# Antibody variants against a DUF5615 domain-containing protein

The target, a DUF5615 domain-containing protein from Terriglobia: MRARLLADADLRYGIVRGLRRREPTVDFQPSQRLIADGVEDPDVLALAAGLERVLVSHDFRTMPGHFYRFLEFRQSPGVILIPQMMPIGQAVEELQMAWACKEAEEFRNQITYLPL

The starting antibody Fv, numbered sequentially along each chain: VH: EVQLQESGPSLVKPSQTLSLTCSVTGDSITSHLWSWIRKFPGNKLEYMGYIGFKGKTKYHPSLKSRISITRDTSKNQYYLQLNSVTTEDTATYYCAREELEYWGQGTSVTVSS VL: DIVLTQSPATLSVTPGDSVSLSCRASQSVAAFLHWYQQKSHESPRLLIKYADYRESGIPSRFSGSGSGTDFTLSINSVETEDFGMYFCQQEFGFRYTFGGGTKLEIK

This is the structural model for those sequences.
């Protein structure tokens, strides 16, 4: 079963649009409607888990620490981290490869760093 | 199908310990987070605390000094202990899964001398 | 704790009417607001999660909206089985709190 994805508020939208264009069946939800400014990483992780979505984010600095604290209490569908400086085209290719080649269960309870 | 069922005494005397059991079928208690909630007379609901899938607990601050949530993974059960009860602890007690998407039937507990 | 205020406390309607139930939070909870139904002698039943996601098996006449501090549960064409209590609940770390409820009763 393919992973369902949630874009963190800071994820460059070109990545969401680019993956949807390449993979029309992908379920990739932007978070802007769901997350207001000031929502912190623990609450973003709770939202992703409640929606059963793998969180896709640029936050290499603070997300890993919050993720492992979250796992003290609840399971997570997982997190995919993409470097902020990665060009959009490369980011889309890397995310497409991860999404197409991994079952949803393979992301569970871990961080997948791109590039693979 | 996931099912939860509370069991325990319906009457407890003041100053005693209330002990309740939640029996879970259709799911493993090591796969999710599990909660206790109570409903007071007058329909007021209070979230009491939870036990995480790895066994770590967190409690409502107002109950922290007298609540304990534990589990027995071999029986697929988790438990509520509430010490030093008063008549204000009279309520219907529910167990619930993680997102509060599955609830037990509830068990009515009266604290009275 | 985040206080959730539900209004009205009681709403008397005839089957077939459409209704809206209000939940207001004392501070922003973003979309972290859920709705439950509790009929007499039953446990609560999750209807809507994260403001507007209908839980599987819930009839399409139920819908949710809102974000931040103001949330609405809408029921289009109330059926006789819909009478009972409705609660909102916010999810914010451990600080889960519930609204006081709205009783939906037959007029």
């Amino acid at each position: 079963m393919r992973a369902r994805l949630l874009a963190d508020a800071d994820l460059r939208y070109g990545i969401v649009r680019g993956l949807r264009r390449r993979e029309p069946t992908v379920d990739f939800q932007p978070s802007q409607r769901l997350i207001a400014d000031g929502v912190e990483d623990p609450d973003v992780l709770a939202l992703a888990a409640g929606l059963e979505r793998v969180l896709v984010s640029h936050d290499f600095r603070t997300m890993p620490g919050h993720f492992y604290r979250f796992l003290e209490f609840r399971q997570s569908p997982g997190v995919i981290l993409i470097p902020q400086m990665m060009p959009i085209g490369q980011a889309v290719e890397e995310l497409q490869m991860a999404w197409a080649c991994k079952e949803a269960e393979e992301f569970r309870n871990q961080i997948t760093y791109l590039p693979l | 199908e996931v099912q939860l069922q509370e069991s325990g005494p319906s009457l407890v005397k003041p100053s005693q310990t209330l002990s309740l059991t939640c029996s879970v079928t259709g799911d493993s208690i090591t796969s999710h987070l599990w909660s206790w909630i109570r409903k007071f007379p007058g329909n007021k609901l209070e979230y009491m605390g939870y036990i995480g899938f790895k066994g770590k607990t967190k409690y409502h601050p107002s109950l922290k000094s007298r609540i304990s949530i534990t589990r027995d993974t071999s029986k697929n059960q988790y438990y509520l202990q509430l010490n030093s009860v008063t008549t204000e602890d009279t309520a219907t007690y529910y167990c619930a899964r993680e997102e509060l998407e599955y609830w037990g039937q509830g068990t009515s507990v009266t604290v009275s001398s | 704790d985040i206080v959730l205020t539900q209004s009205p406390a009681t709403l008397s309607v005839t089957p077939g009417d459409s209704v809206s139930l209000s939940c207001r939070a004392s501070q922003s909870v973003a979309a972290f607001l859920h709705w439950y139904q509790q009929k007499s002698h039953e446990s609560p039943r999750l209807l809507i999660k994260y403001a507007d996601y209908r839980e599987s098996g819930i009839p399409s006449r139920f819908s949710g909206s809102g974000s931040g501090t103001d949330f609405t549960l809408s029921i289009n064409s109330v059926e006789t089985e819909d009478f009972g209590m409705y609660f909102c609940q916010q999810e914010f770390g451990f600080r889960y709190t519930f609204g006081g409820g709205t009783k939906l009763e037959i007029k």

Every structure and binding outcome here comes from prediction, and nothing has been measured.

## The CDR-H2 loop

Q: Would heavy-chain Phe53Trp/Lys58Arg disrupt binding to the target?

A: No, predicted binding improves, and this variant becomes the running best. Like Phe53, Trp53 lies against target Phe73, Arg74 and Gln75 and forms a backbone hydrogen bond with Phe73. It trades packing on target Leu71 for a hydrogen bond to that residue's backbone. Lys58 grazes Phe73, whereas Arg58 has no steady contact, and heavy-chain Glu99 stops packing on target Gly50. The indole's new bond may help, but the swaps are not separated.

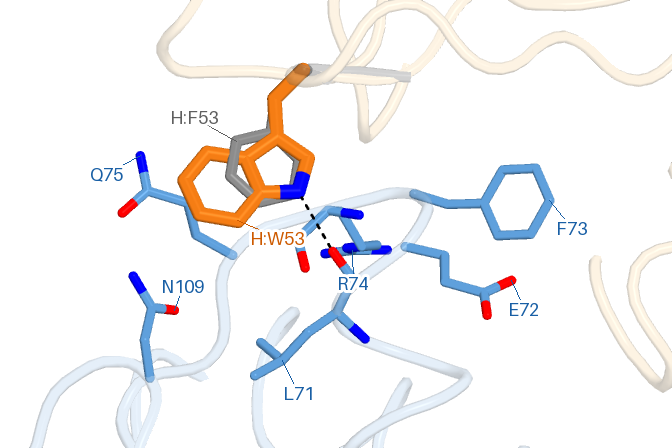
Heavy-chain Phe53Trp near target Leu71, Phe73, Arg74 and Gln75, with the old side chain gray, the new one orange and the target's residues blue. Throughout, dashed lines are the polar contacts of just the one model drawn; a bond that most other predictions lack is treated as absent in the text.

Q: Is heavy-chain Trp53Tyr bad news for binding?

A: Yes, predicted binding suffers, so Trp53 stays. Tyrosine keeps both hydrogen bonds and the packing, and also rests on target Leu71, while heavy-chain Glu99 regains target Gly50. These contacts do not explain the loss, though the larger indole may fit better.

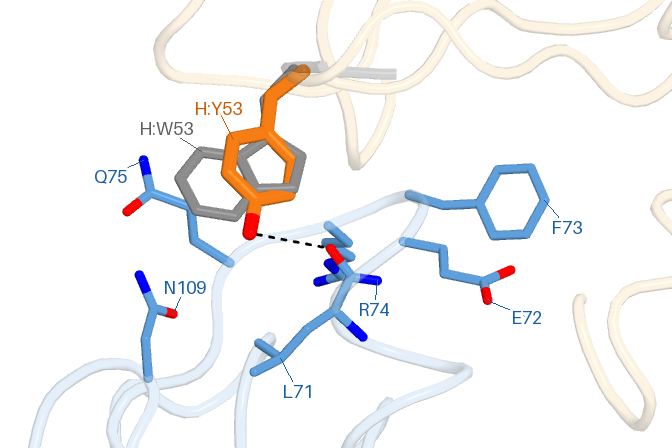
Heavy-chain Trp53Tyr near target Leu71, Phe73, Arg74 and Gln75.

Q: How does heavy-chain Tyr50Leu change binding?

A: It sharply erodes predicted binding and is dropped. Both side chains pack on target Phe73, and heavy-chain Trp53 and Glu99 gain contact with target Leu71 and Gly50, respectively. Nothing here accounts for so large a fall.

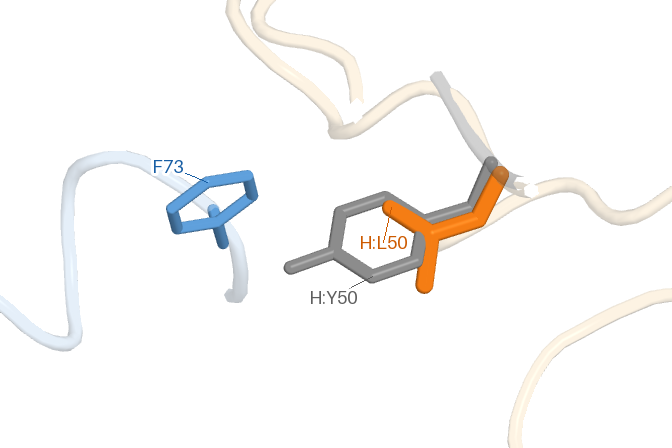
Heavy-chain Tyr50Leu beside target Phe73.

## The light-chain CDR-L2, CDR-L1 and CDR-L3 loops

Q: What happens to binding with light-chain Tyr53Phe?

A: Predicted binding increases, making this the running best. Removing the hydroxyl from this CDR-L2 residue ends a hydrogen bond to target Gln29, but the ring still lies against target Leu34 and Leu51. A fully nonpolar ring may suit these leucines, with the lost bond worth little.

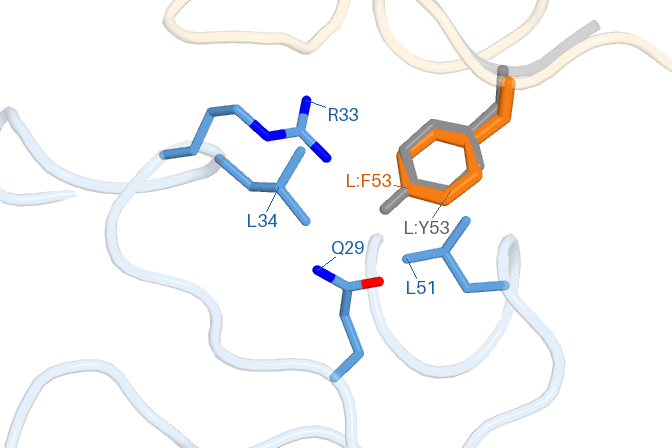
Light-chain Tyr53Phe near target Gln29, Leu34 and Leu51.

Q: Is light-chain Ala31Val/Gly93Ser an upgrade or a downgrade?

A: Neither: it is a predicted sideways move and is not kept. In CDR-L1, Val31 still packs on target Leu34 but loses alanine's backbone hydrogen bond to it. In CDR-L3, Ser93 keeps glycine's backbone bond to target Asp43 and adds one through its hydroxyl. Light-chain Phe92 loses contact with target Val39. These changes may cancel, or each may matter little.

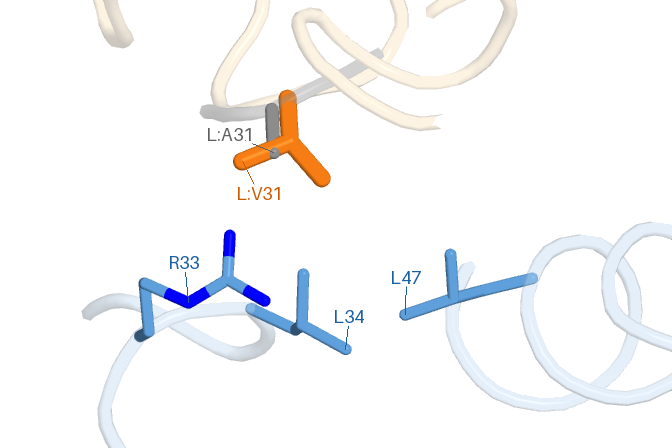
Light-chain Ala31Val near target Arg33, Leu34 and Leu47.

## Around target Arg74 and Asp43

Q: Would heavy-chain Leu33Ile/Glu99Asp disrupt binding?

A: Yes, predicted binding weakens, and the pair is dropped. In CDR-H1, Ile33 packs on target Phe73 and Arg74 as leucine does. In CDR-H3, Glu99 touches target Gly50 and forms a salt bridge with Arg74, whereas Asp99 holds no steady contact. Aspartate's shorter reach is a plausible cause, although neither swap is tested alone.

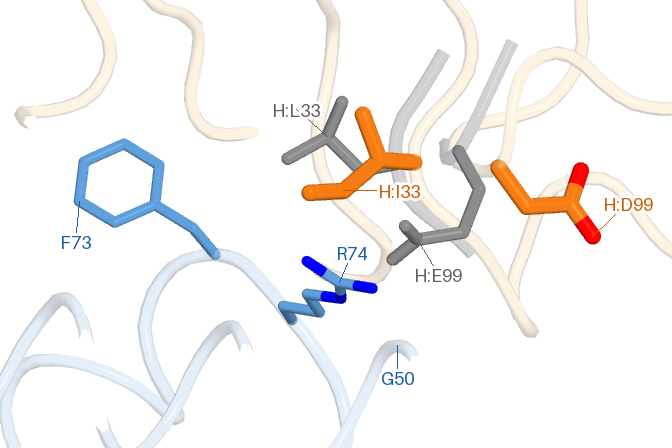
Heavy-chain Leu33Ile/Glu99Asp near target Gly50, Phe73 and Arg74.

Q: Is light-chain Gly93Ser on its own bad news for binding?

A: No, the prediction is neutral, and Gly93 stays. The backbone bond to target Asp43 persists, but this time the hydroxyl adds none. A bond made by the backbone needs no particular side chain, which may explain the tolerance.

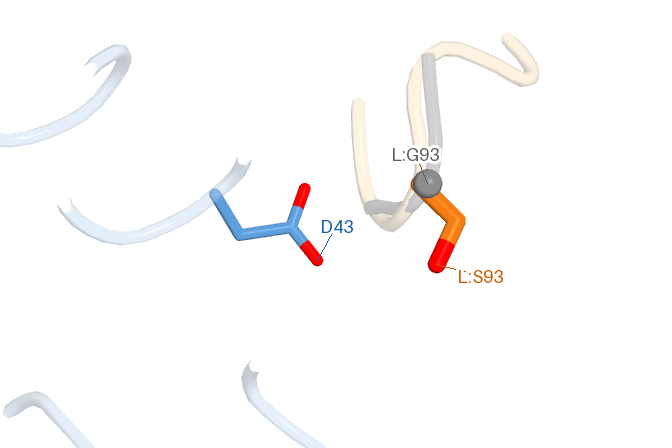
Light-chain Gly93Ser beside target Asp43.

Q: How does heavy-chain Leu33Tyr/light-chain Gly93Arg change binding?

A: It leaves predicted binding about as is, and neither swap is kept. Arg93 retains the backbone bond to target Asp43, forms salt bridges with target Glu40 and Asp43, and bonds to the backbone of target Gly38. Tyr33 gives up packing on target Phe73 but still lies against target Arg74, now with a hydrogen bond.

Light-chain Tyr96 also bonds to Arg74, and light-chain Phe94 packs on it and on target Phe70. However, heavy-chain Glu98 and Glu99 both lose their salt bridges to Arg74, and Glu98 loses its packing there. The new network seems only to offset the old.

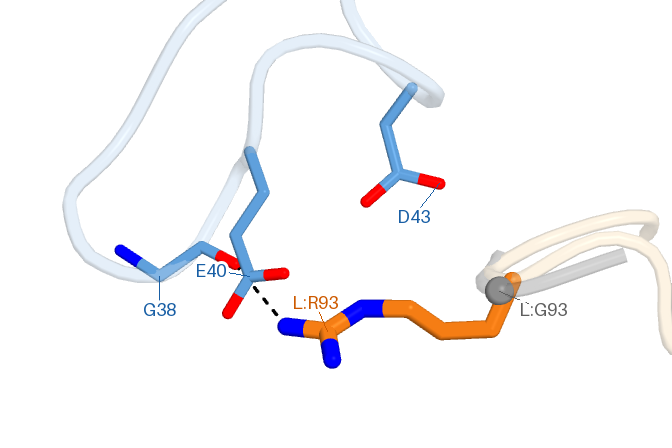
Light-chain Gly93Arg near target Gly38, Glu40 and Asp43.

Q: What happens to binding with light-chain Phe92Leu?

A: Predicted binding increases, and this variant becomes the running best. Phe92 packs on target Val39 and Asp43, while Leu92 touches only Asp43. A smaller side chain may settle more easily here, but the contacts alone do not explain the gain.

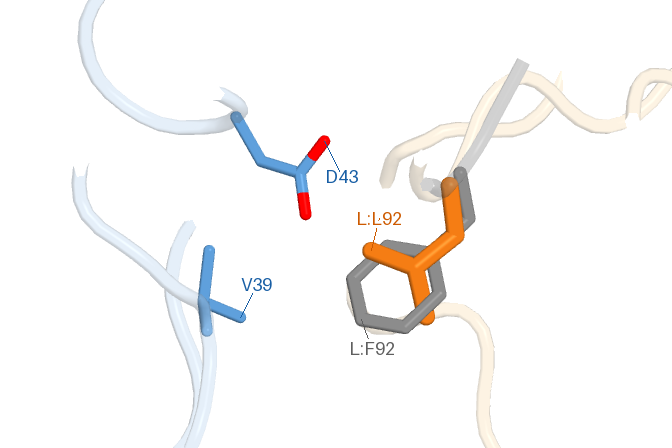
Light-chain Phe92Leu near target Val39 and Asp43.

## CDR-H2 and target Phe73

Q: Is heavy-chain Gly52Lys an upgrade or a downgrade?

A: A large predicted downgrade, so Gly52 stays. Glycine just brushes target Phe73, and with lysine the complex cannot be modelled with confidence. There may be no room for a long, charged side chain, or the loop may need glycine's backbone freedom.

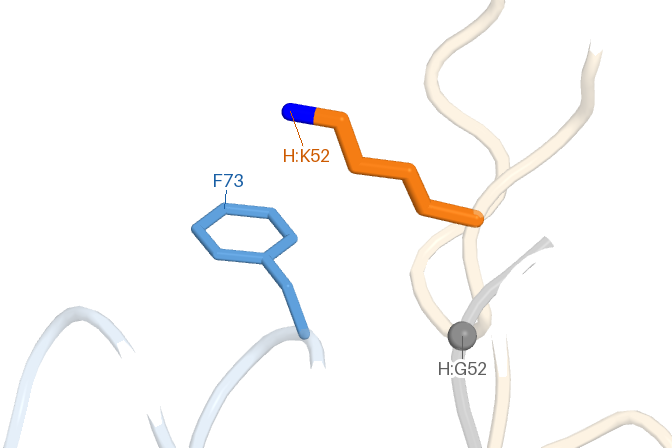
Heavy-chain Gly52Lys beside target Phe73.

Q: Would heavy-chain Tyr50Leu disrupt binding in the current running best?

A: Yes, predicted binding falls again, though less steeply, and Tyr50 stays. Leucine packs on target Phe73 as tyrosine does, and heavy-chain Arg58 joins it there. The contacts still offer no explanation.

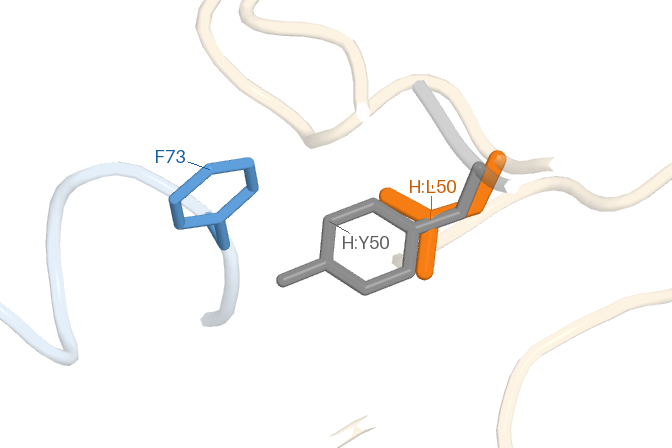
Heavy-chain Tyr50Leu next to target Phe73.

Q: Is heavy-chain Thr57Phe bad news for binding?

A: No, predicted binding hardly moves, and the swap is not kept. Both residues only graze target Phe73, so the added ring apparently finds nothing to rest against.

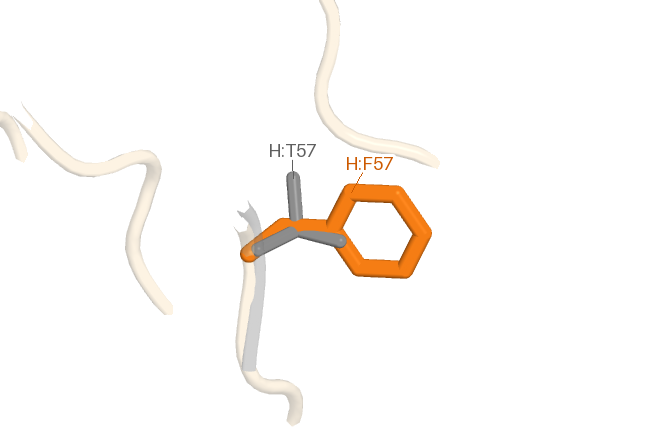
Heavy-chain Thr57Phe, with no target residue close enough to be drawn.

Q: How does heavy-chain Tyr50Phe change binding?

A: It leaves predicted binding about level, and Tyr50 stays. The ring still packs on target Phe73, heavy-chain Arg58 gains contact there, and light-chain Phe94 reaches target Phe70. Tyrosine's hydroxyl makes no bond to the target and appears dispensable.

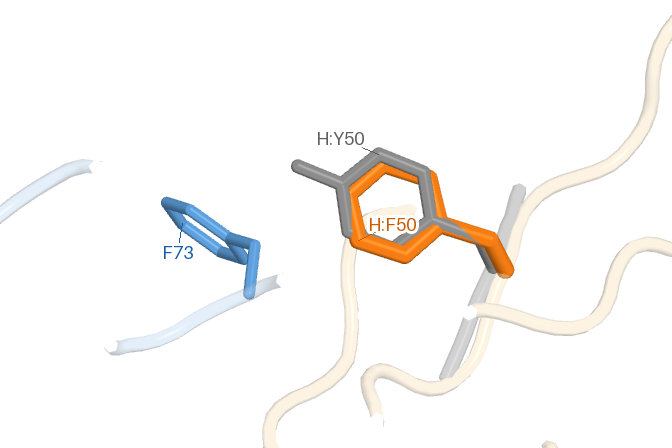
Heavy-chain Tyr50Phe beside target Phe73.

## Target Arg33 and Arg74

Q: What happens to binding with light-chain Asp52Glu?

A: Predicted binding stays put, and Asp52 is retained. Either acid forms a salt bridge from CDR-L2 to target Arg33, whose flexible side chain can probably accommodate both lengths.

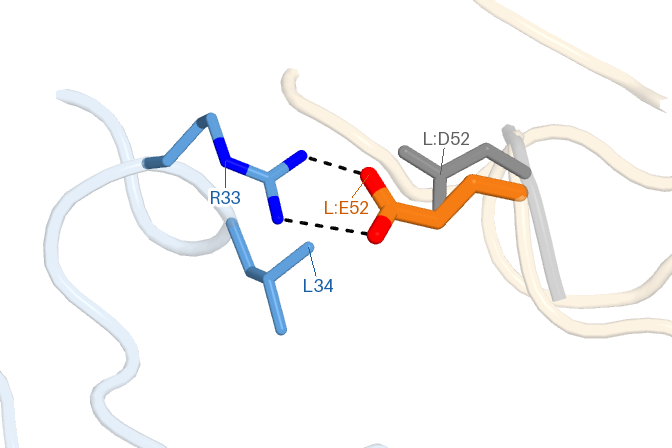
Light-chain Asp52Glu near target Arg33 and Leu34.

Q: Is heavy-chain Glu98Leu an upgrade or a downgrade?

A: A predicted downgrade, so it is dropped. From CDR-H3, Glu98 packs on target Arg74 and pairs with its charge, while leucine scarcely reaches it. Losing that salt bridge with no polar replacement probably explains the cost.

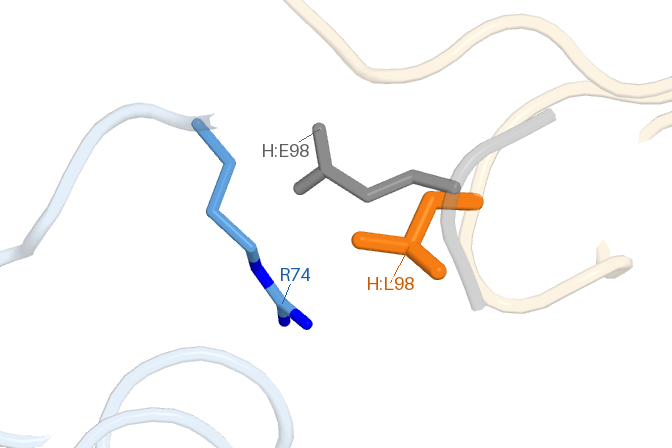
Heavy-chain Glu98Leu beside target Arg74.

## Heavy-chain position 50

Q: Would heavy-chain Tyr50Asn disrupt binding?

A: No, predicted binding looks undisturbed, and the running best is unchanged. Asparagine only skims target Phe73, where tyrosine packs, and heavy-chain Arg58 moves into contact. A ring therefore seems unnecessary here. Arg58 makes the same contact in the later leucine variant, so it does not explain why asparagine is tolerated and leucine is not.

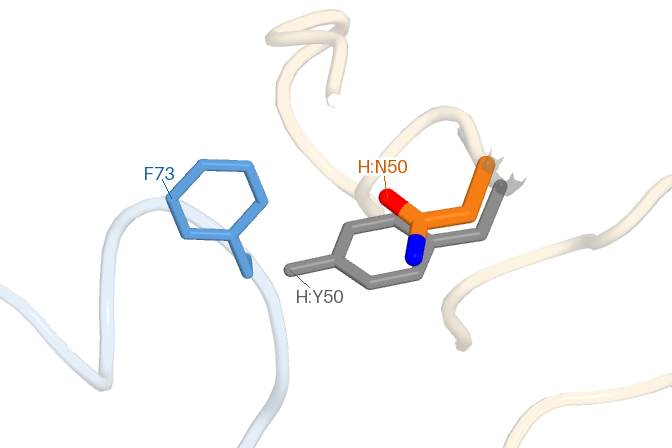
Heavy-chain Tyr50Asn beside target Phe73.

## The complete interface

The best design carries heavy-chain Phe53Trp/Lys58Arg and light-chain Tyr53Phe/Phe92Leu. It is predicted to bind far better than the start, with a confidently modelled interface.

Its sequence: VH: EVQLQESGPSLVKPSQTLSLTCSVTGDSITSHLWSWIRKFPGNKLEYMGYIGWKGKTRYHPSLKSRISITRDTSKNQYYLQLNSVTTEDTATYYCAREELEYWGQGTSVTVSS VL: DIVLTQSPATLSVTPGDSVSLSCRASQSVAAFLHWYQQKSHESPRLLIKYADFRESGIPSRFSGSGSGTDFTLSINSVETEDFGMYFCQQELGFRYTFGGGTKLEIK

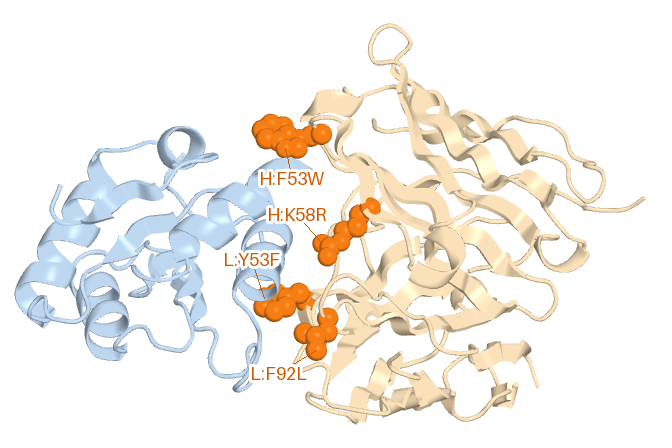
The whole final complex, with the target pale blue, the binder pale orange and the side chains that differ from the start as orange spheres.

On the heavy chain, the predictions favor tryptophan over tyrosine at 53, along target Leu71 to Gln75, and glycine at 52. Leu33, Tyr50 and Lys56 surround target Phe73, with Lys56 also pairing with target Glu72. Position 50 accepts phenylalanine or asparagine too. Target Arg74 appears to want polar partners, supplied by Glu98 and Glu99.

On the light chain, they favor a nonpolar ring at 53 against target Leu34 and Leu51, leucine at 92 beside target Asp43, and either acid at 52 for target Arg33. The untested Phe32 and Tyr50 cover target Leu47, while position 93 holds Asp43 through its backbone.

The heavy-chain swaps the predictions discourage are Gly52Lys, Tyr50Leu, Trp53Tyr, Glu98Leu and the pair Leu33Ile/Glu99Asp. Extra contacts alone are a poor guide, since both retained light-chain swaps improve predicted binding while giving one up.